# Mutating a nanobody against an actinomycete carrier domain

The starting design is a 118-residue nanobody set against a carrier domain-containing protein from Actinomycetes. The target sequence may represent just one domain of that protein.

Target: MVPSAFVVLDELPLTANGKLDRRALPAPAAGTAGTEYMAPETDTERVLVAIWSEVLGAERVGTTDGYFELGGDSVQSLLISSQATALFDVAVSPREVMTARTVAGLAELVENKILSEVELAEFDDRSNDDRSRRPR

Starting nanobody: EVQLVESGGGLVQPGGSLRLSCAASDYLSSLLSVGWYRQAPGKGREFVAAILSSGSTRYADSVKGRFTISRDNSKNTVYLQMNSLRAEDTAVYYCAAISLRDRGRRYWGQGTQVTVSS

Predicted structure:
Amino acid sequence: MVPSAFVVLDELPLTANGKLDRRALPAPAAGTAGTEYMAPETDTERVLVAIWSEVLGAERVGTTDGYFELGGDSVQSLLISSQATALFDVAVSPREVMTARTVAGLAELVENKILSEVELAEFDDRSNDDRSRRPR
Amino acid sequence: EVQLVESGGGLVQPGGSLRLSCAASDYLSSLLSVGWYRQAPGKGREFVAAILSSGSTRYADSVKGRFTISRDNSKNTVYLQMNSLRAEDTAVYYCAAISLRDRGRRYWGQGTQVTVSS
Repeated sequence: MVPSAFVVLDELPLTANGKLDRRALPAPAAGTAGTEYMAPETDTERVLVAIWSEVLGAERVGTTDGYFELGGDSVQSLLISSQATALFDVAVSPREVMTARTVAGLAELVENKILSEVELAEFDDRSNDDRSRRPR
Repeated sequence: EVQLVESGGGLVQPGGSLRLSCAASDYLSSLLSVGWYRQAPGKGREFVAAILSSGSTRYADSVKGRFTISRDNSKNTVYLQMNSLRAEDTAVYYCAAISLRDRGRRYWGQGTQVTVSS
């Protein structure tokens, strides 16, 4: 089994050690008016910046740039959420994209969903959690 | 593959302090979570604290206010500052990480013993 996040990392510009090569990421460009550019600092943010840049046609997406200020709409939020769902293997809805409003916000939401699924899988043992059950 | 190396465990009196370190072989930016679990004799492994890639922290109720998790990205190291230690904190403490790249698997360190005894 190959997790979707693993496949995404294999397509990113990685160093020989499998770490993300920050020098291979697109150079910063002028961001939205009135917002200071904030470069992605985590691998999750780098993946989401790539998705947003492709879908929105934006030359440069900072992690605090506003979704709507970048020209995002409900159709584009469907495309972003669909790609994020596929790449991260957690459900991301168009509403969550729009409500998060920024790559940084969406990255946090995505990471929390991943961590919740990992934590829930560890609590599937009856001795650790007797209040709920989910398929693995 | 992520390797995790713990250090800083030992014997301490009740009320004392210890600082655990967990050095990672990869950049912390590629890890979704680095945290600490502990296992007391005859018990299952339980969550203690975690720091997420965003910098957000989480704590088990039993350690809130006494333990503080932090990180130093330049050293690829996560720390657990344990204050006001009690006998019930006696356990083997394990560092654990979840990688974005292989999130179906949690990576574990070897564990470090913490003993709180008079």

Every structure and binding outcome here is computed, and none has been measured. Residues are numbered sequentially along each chain, not by an antibody convention.

The nanobody meets a largely helical surface with all three of its binding loops. In CDR1, Leu32 rests against the target's Glu111 and Ile114, Ser33 lies against Leu115, and Ser29 makes a backbone hydrogen bond with Asp43. Nearby, binder residues 25 to 27 reach the target's Lys19. In CDR2, Leu52 also meets Leu115, while Ser53 and Arg58 hydrogen-bond to the target's Glu111 and Asn112, respectively. In CDR3, Ile98 covers the target's Leu115 and Val118, Leu100 touches Asp43 and Phe88, and Arg103 and Arg106 form salt bridges with Asp89 and Glu122.

Each variant is built on the working design, the best one so far, and compared with it.

1. In the alanine 50 to serine variant, the predicted interaction with the target is about the same. Neither side chain makes a lasting target contact from this CDR2 position, so the added hydroxyl has no evident partner across the interface. The pose shifts, but the starting sequence remains the working design.

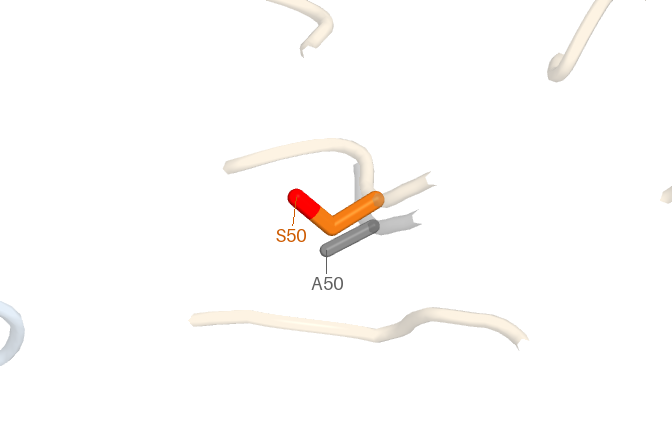
Alanine 50 to serine, with no target residue near enough to draw; close-ups show the old side chain in gray, the new one in orange and target residues in blue. These views use one predicted model apiece and draw its polar contacts as dashes; the text goes by what most predictions agree on, which may be fewer bonds.

2. Mutating arginine 103 to proline leaves the nanobody a weaker predicted binder. From CDR3, Arg103 pairs with the target's Asp89, hydrogen-bonds to the backbone of Phe88 and Asp89, and lies against both residues and Ile114. Proline offers neither the charge nor the reach, and it restricts the loop backbone. Either effect could explain why the variant cannot be placed reliably on the target. Arginine stays.

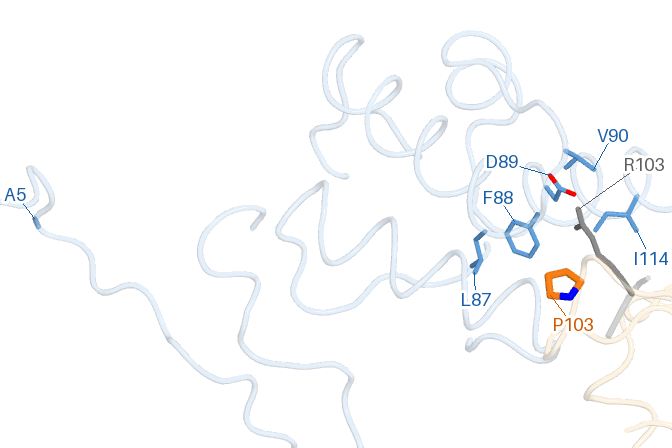
Arginine 103 to proline, with the target's Phe88, Asp89 and Ile114.

3. Changing leucine 52 to phenylalanine and leucine 100 to glycine is expected to make the nanobody bind less well. Leu52 in CDR2 sits against the target's Leu115, where a rigid ring may fit poorly. Glycine in CDR3 removes the side chain that meets Asp43 and Phe88, and may loosen the loop. The variant's pose is uncertain, and the two effects cannot be separated. Both leucines are retained.

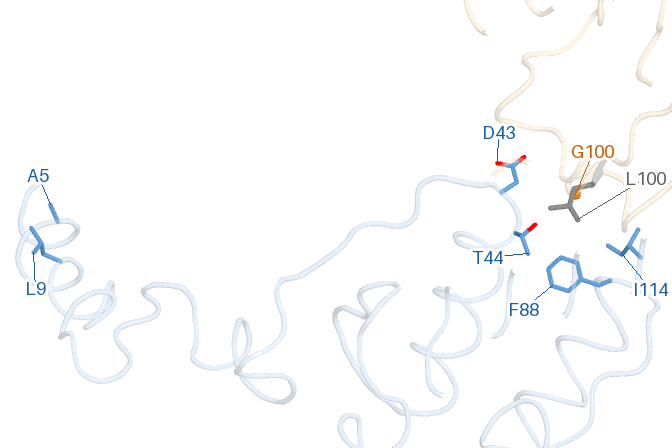
Leucine 100 to glycine, with the target's Asp43, Thr44 and Phe88.

4. Leucine 100 to alanine, combined with arginine 103 to proline, is computed to be negative for binding. Both original CDR3 side chains touch the target's Phe88, and both replacements are shorter. No dependable pose emerges. Since the proline is unfavorable alone, this rejected variant says little about the alanine.

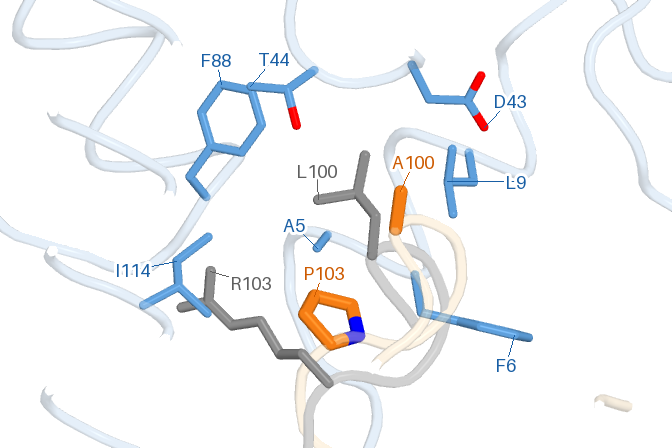
Leucine 100 to alanine and arginine 103 to proline, laid onto the earlier pose beside the target's Asp43, Phe88 and Ile114.

5. Serine 56 to tyrosine and arginine 58 to tyrosine together diminish predicted binding. In CDR2, Ser56 only grazes the target's Glu108, and Arg58 hydrogen-bonds to Asn112. The rings may be awkward to accommodate along this polar edge, but without a trustworthy pose that remains conjecture. Neither mutation is kept.

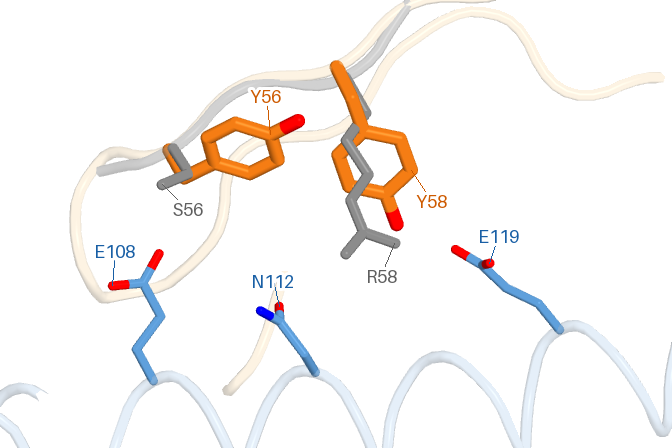
Serine 56 and arginine 58 each changed to tyrosine, laid onto the earlier pose near the target's Glu108, Asn112 and Glu119.

6. With aspartate 102 to asparagine and arginine 103 to proline, the modelled complex seems more loosely bound. Asp102 in CDR3 has no persistent target contact, and neutralizing it does not make up for the proline next door. The nanobody's position is again uncertain, plausibly because Arg103 no longer holds the target's Phe88 and Asp89. The working design is unchanged.

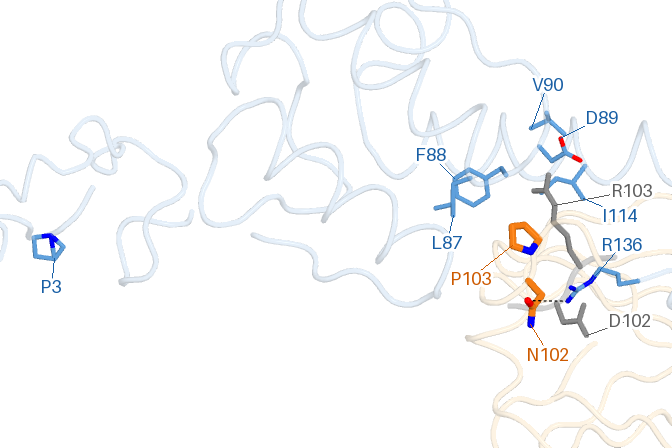
Aspartate 102 to asparagine and arginine 103 to proline, near the target's Phe88, Asp89 and Ile114.

7. In the variant with arginine 103 to isoleucine and glycine 104 to alanine, the predicted interaction is weakened. Isoleucine is hydrophobic but cannot reproduce arginine's salt bridge or side-chain hydrogen bonds at the target's Phe88 and Asp89. The pose is unreliable, as it is with proline, which suggests that these polar contacts matter. Gly104 has no stable contact to lose, although alanine could alter the shape of CDR3. The pair is discarded.

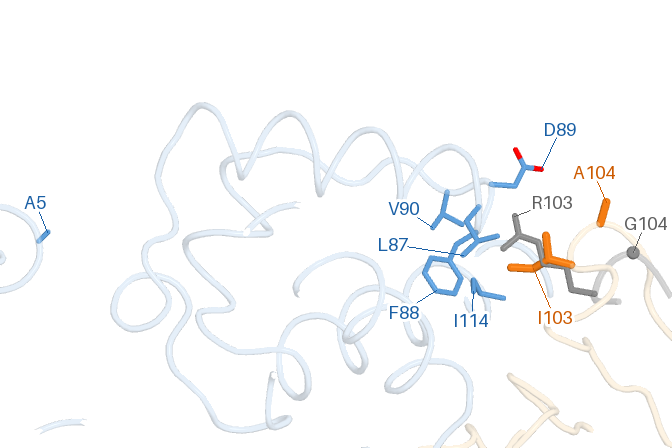
Arginine 103 to isoleucine and glycine 104 to alanine, with the target's Phe88, Asp89 and Ile114.

8. Arginine 101 to tyrosine, together with glycine 104 to arginine, leaves the nanobody a much stronger predicted binder. Arg101 in CDR3 merely brushes the target's Gly18, whereas Tyr101 lies against Asp43 and hydrogen-bonds to it. A tyrosine suits such a site by offering both a broad ring and a hydrogen-bond donor. Arg104 makes no lasting contact. As the pose shifts, the binder's Ser29 gains contact with Thr42 and its Leu32 with Leu115, while Arg58 loses its bond to Asn112. The contacts point toward the tyrosine, but either mutation could drive the rearrangement. This variant becomes the working design.

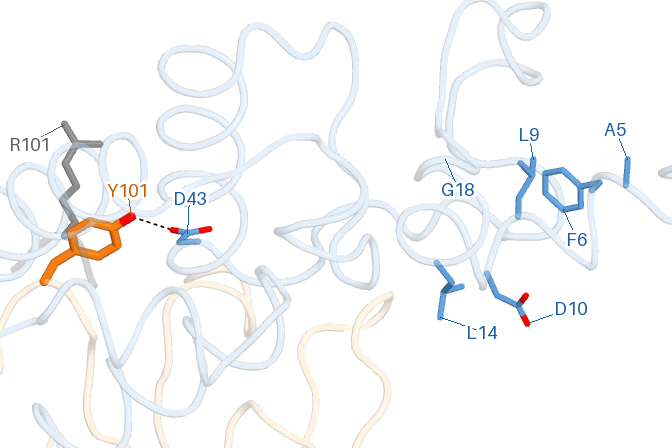
Arginine 101 to tyrosine, with target residues including Gly18 and Asp43.

9. Mutating serine 29 to aspartate is predicted to make the nanobody bind worse. In the working design, this CDR1 serine rests against the target's Thr42, shares a backbone hydrogen bond with Asp43, and makes further hydrogen bonds to Asp43 and Arg46. Asp29 keeps only a glancing contact with Asp43, probably because the two carboxylates repel. The pose moves, bringing the binder's Ser53 against Thr42 but costing Tyr101 its packing against Asp43. Serine stays.

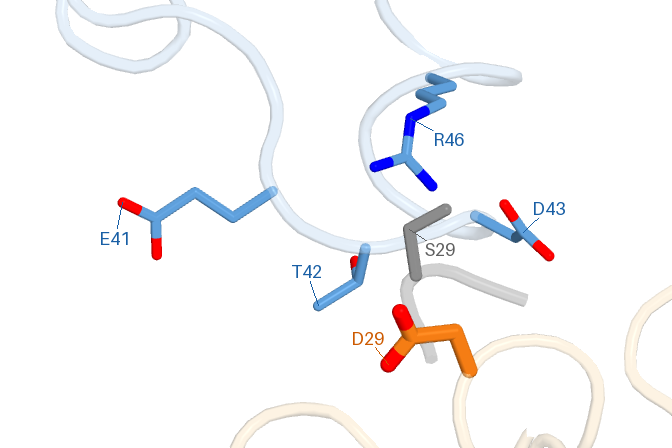
Serine 29 to aspartate, with the target's Glu41, Thr42, Asp43 and Arg46.

10. Tyrosine 101 to arginine, paired with arginine 104 to tyrosine, is computed to be strongly negative for binding. The two CDR3 side chains trade places. Arg101 fails to take over the tyrosine's contacts with the target's Asp43, despite its complementary charge, and Tyr104 only skims Asp89. In the shifted pose, the binder's Arg58 reaches Leu115, but Leu32 leaves it, and Ser29 loses its Thr42 contact and a hydrogen bond to Asp43. The loop's composition is unchanged, so placement evidently matters. The swap is rejected.

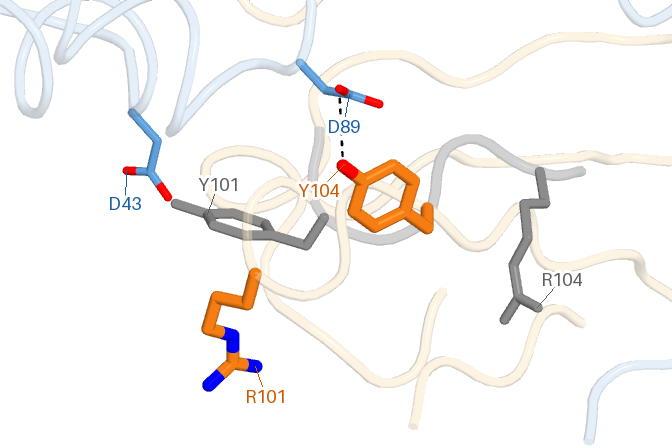
Tyrosine 101 to arginine and arginine 104 to tyrosine, with the target's Asp43 and Asp89.

11. Tyrosine 101 to arginine and arginine 103 to proline together sharply diminish predicted binding. The first removes the ring that meets the target's Asp43. The second removes a side chain that now hydrogen-bonds to the Phe88 backbone and lies against Ile114. CDR3 probably loses its grip at both places, and no credible pose is found. Neither mutation is carried forward.

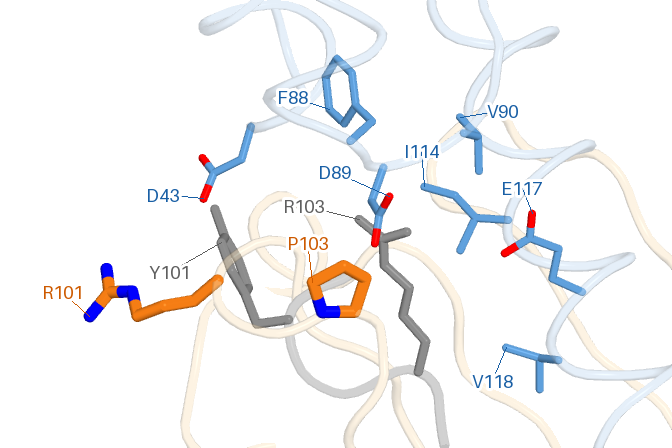
Tyrosine 101 to arginine and arginine 103 to proline, with the target's Asp43, Phe88 and Ile114.

12. With alanine 50 to serine and tyrosine 101 to phenylalanine, the modelled complex seems more tightly bound. Without the hydroxyl, the ring at 101 leaves the target's Asp43 and settles against Val47 and Phe88, nonpolar neighbors that suit it well. The pose shifts, and the binder's Leu100 gains contact with Thr44. Its Arg104 also takes over from Arg103, bonding to the Phe88 backbone and lying against Ile114. Ser50 still has no steady contact and made little difference in variant 1, so phenylalanine is the likelier cause, although it is not tested alone. Both mutations enter the working design.

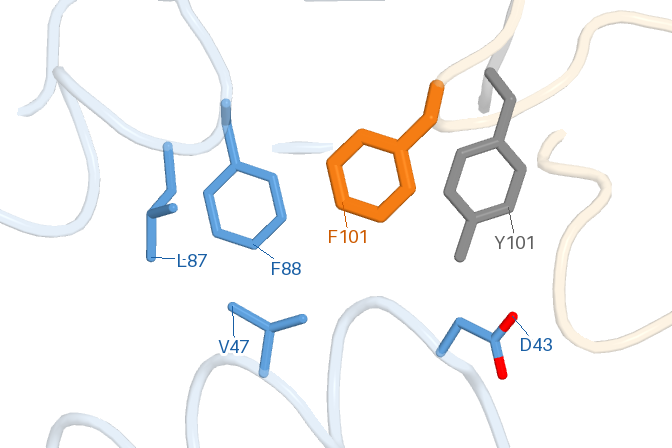
Tyrosine 101 to phenylalanine, with the target's Asp43, Val47, Leu87 and Phe88.

13. In the arginine 58 to aspartate variant, the predicted interaction is strengthened. By now this CDR2 arginine only brushes the target's Glu119, and aspartate makes no lasting contact at all. The contacts do not explain the gain, and charge alone would favor arginine near a glutamate. The pose shifts, so the effect may be indirect. Asp58 joins the working design.

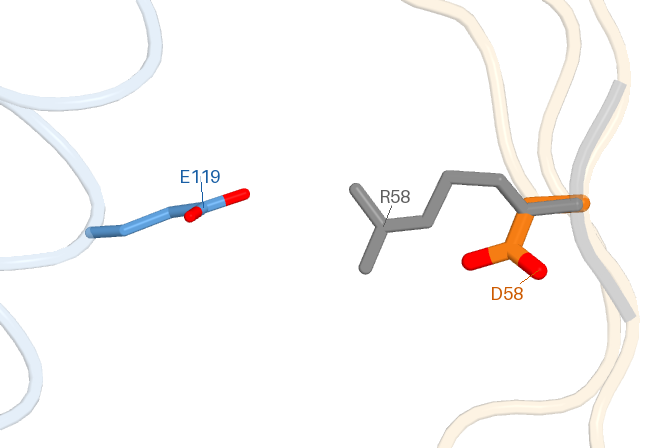
Arginine 58 to aspartate, with the target's Glu119.

14. Arginine 104 to tyrosine, with arginine 106 to leucine, leaves the nanobody a far weaker predicted binder. In CDR3, Arg104 now forms a salt bridge with the target's Glu117, in addition to its contacts with Phe88 and Ile114, and Arg106 pairs with Glu122. Neutral replacements can make neither bridge, which may be why the pose becomes uncertain. Each mutation's share is unknown, and both arginines stay.

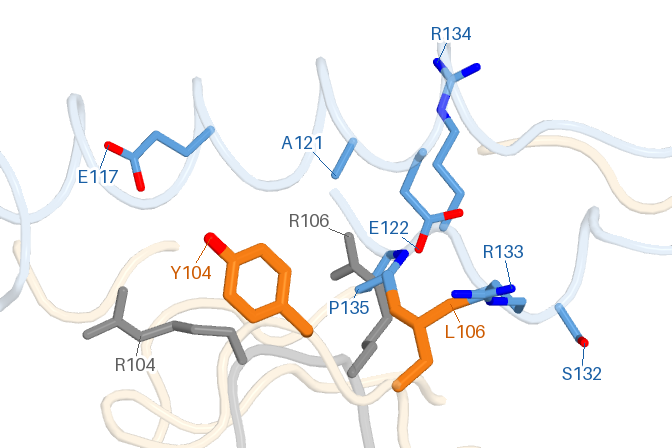
Arginine 104 to tyrosine and arginine 106 to leucine, with the target's Glu117, Ala121 and Glu122.

15. Mutating serine 30 to histidine is expected to make the nanobody bind much worse. Ser30 in CDR1 makes only slight contact with the target's Asp43. His30 hydrogen-bonds to that aspartate, but the binder's neighboring Ser29 loses a hydrogen bond to it. The larger side chain may displace a better-placed partner, although this exchange alone hardly explains so large a loss. Serine is retained.

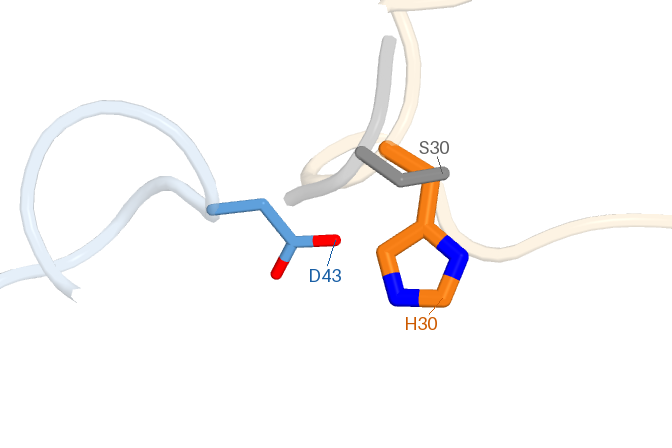
Serine 30 to histidine, with the target's Asp43.

The best design overall is variant 13. It differs from the start by alanine 50 to serine, arginine 58 to aspartate, arginine 101 to phenylalanine and glycine 104 to arginine. Its interface is modelled with confidence, and it is predicted to bind far better than the starting nanobody.

Final nanobody: EVQLVESGGGLVQPGGSLRLSCAASDYLSSLLSVGWYRQAPGKGREFVASILSSGSTDYADSVKGRFTISRDNSKNTVYLQMNSLRAEDTAVYYCAAISLFDRRRRYWGQGTQVTVSS

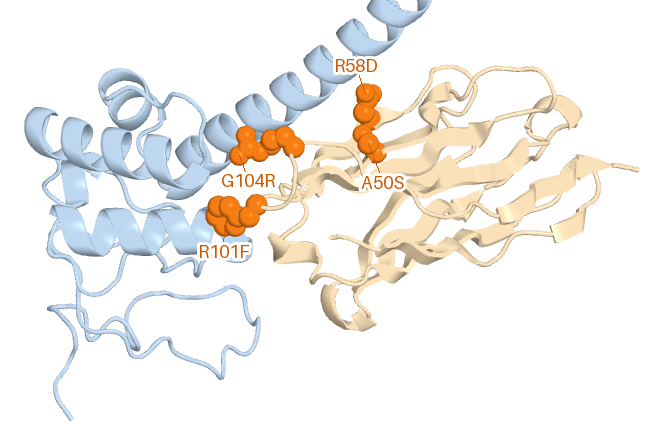
The whole final complex, with the target in pale blue, the binder in pale orange and the side chains that differ from the start as orange spheres.

For this target, the predictions favor a binder that covers the nonpolar parts of the helices and supplies polar partners for the acidic residues around them. The aliphatic Leu32, Leu52 and Ile98 gather on the target's Ile114, Leu115 and Val118, while Ser53 bonds to Glu111. Leu100 and an aromatic residue at 101, apparently best as phenylalanine, cover the patch around the target's Thr44, Val47 and Phe88. Arginines at 104 and 106 reach Glu117 and Glu122, with Arg104 also bonding to the Phe88 backbone. Beside the target's Asp43, small neutral serines are preferred at binder positions 29 and 30. Away from the steady contacts, aspartate is favored over arginine at 58, for reasons that remain unclear.

The predictions argue against aspartate at 29, histidine at 30 and proline at 103. Less directly, because these mutations come in pairs, they also discourage shortening Leu100, returning arginine to 101, or removing the positive charges at 104 and 106.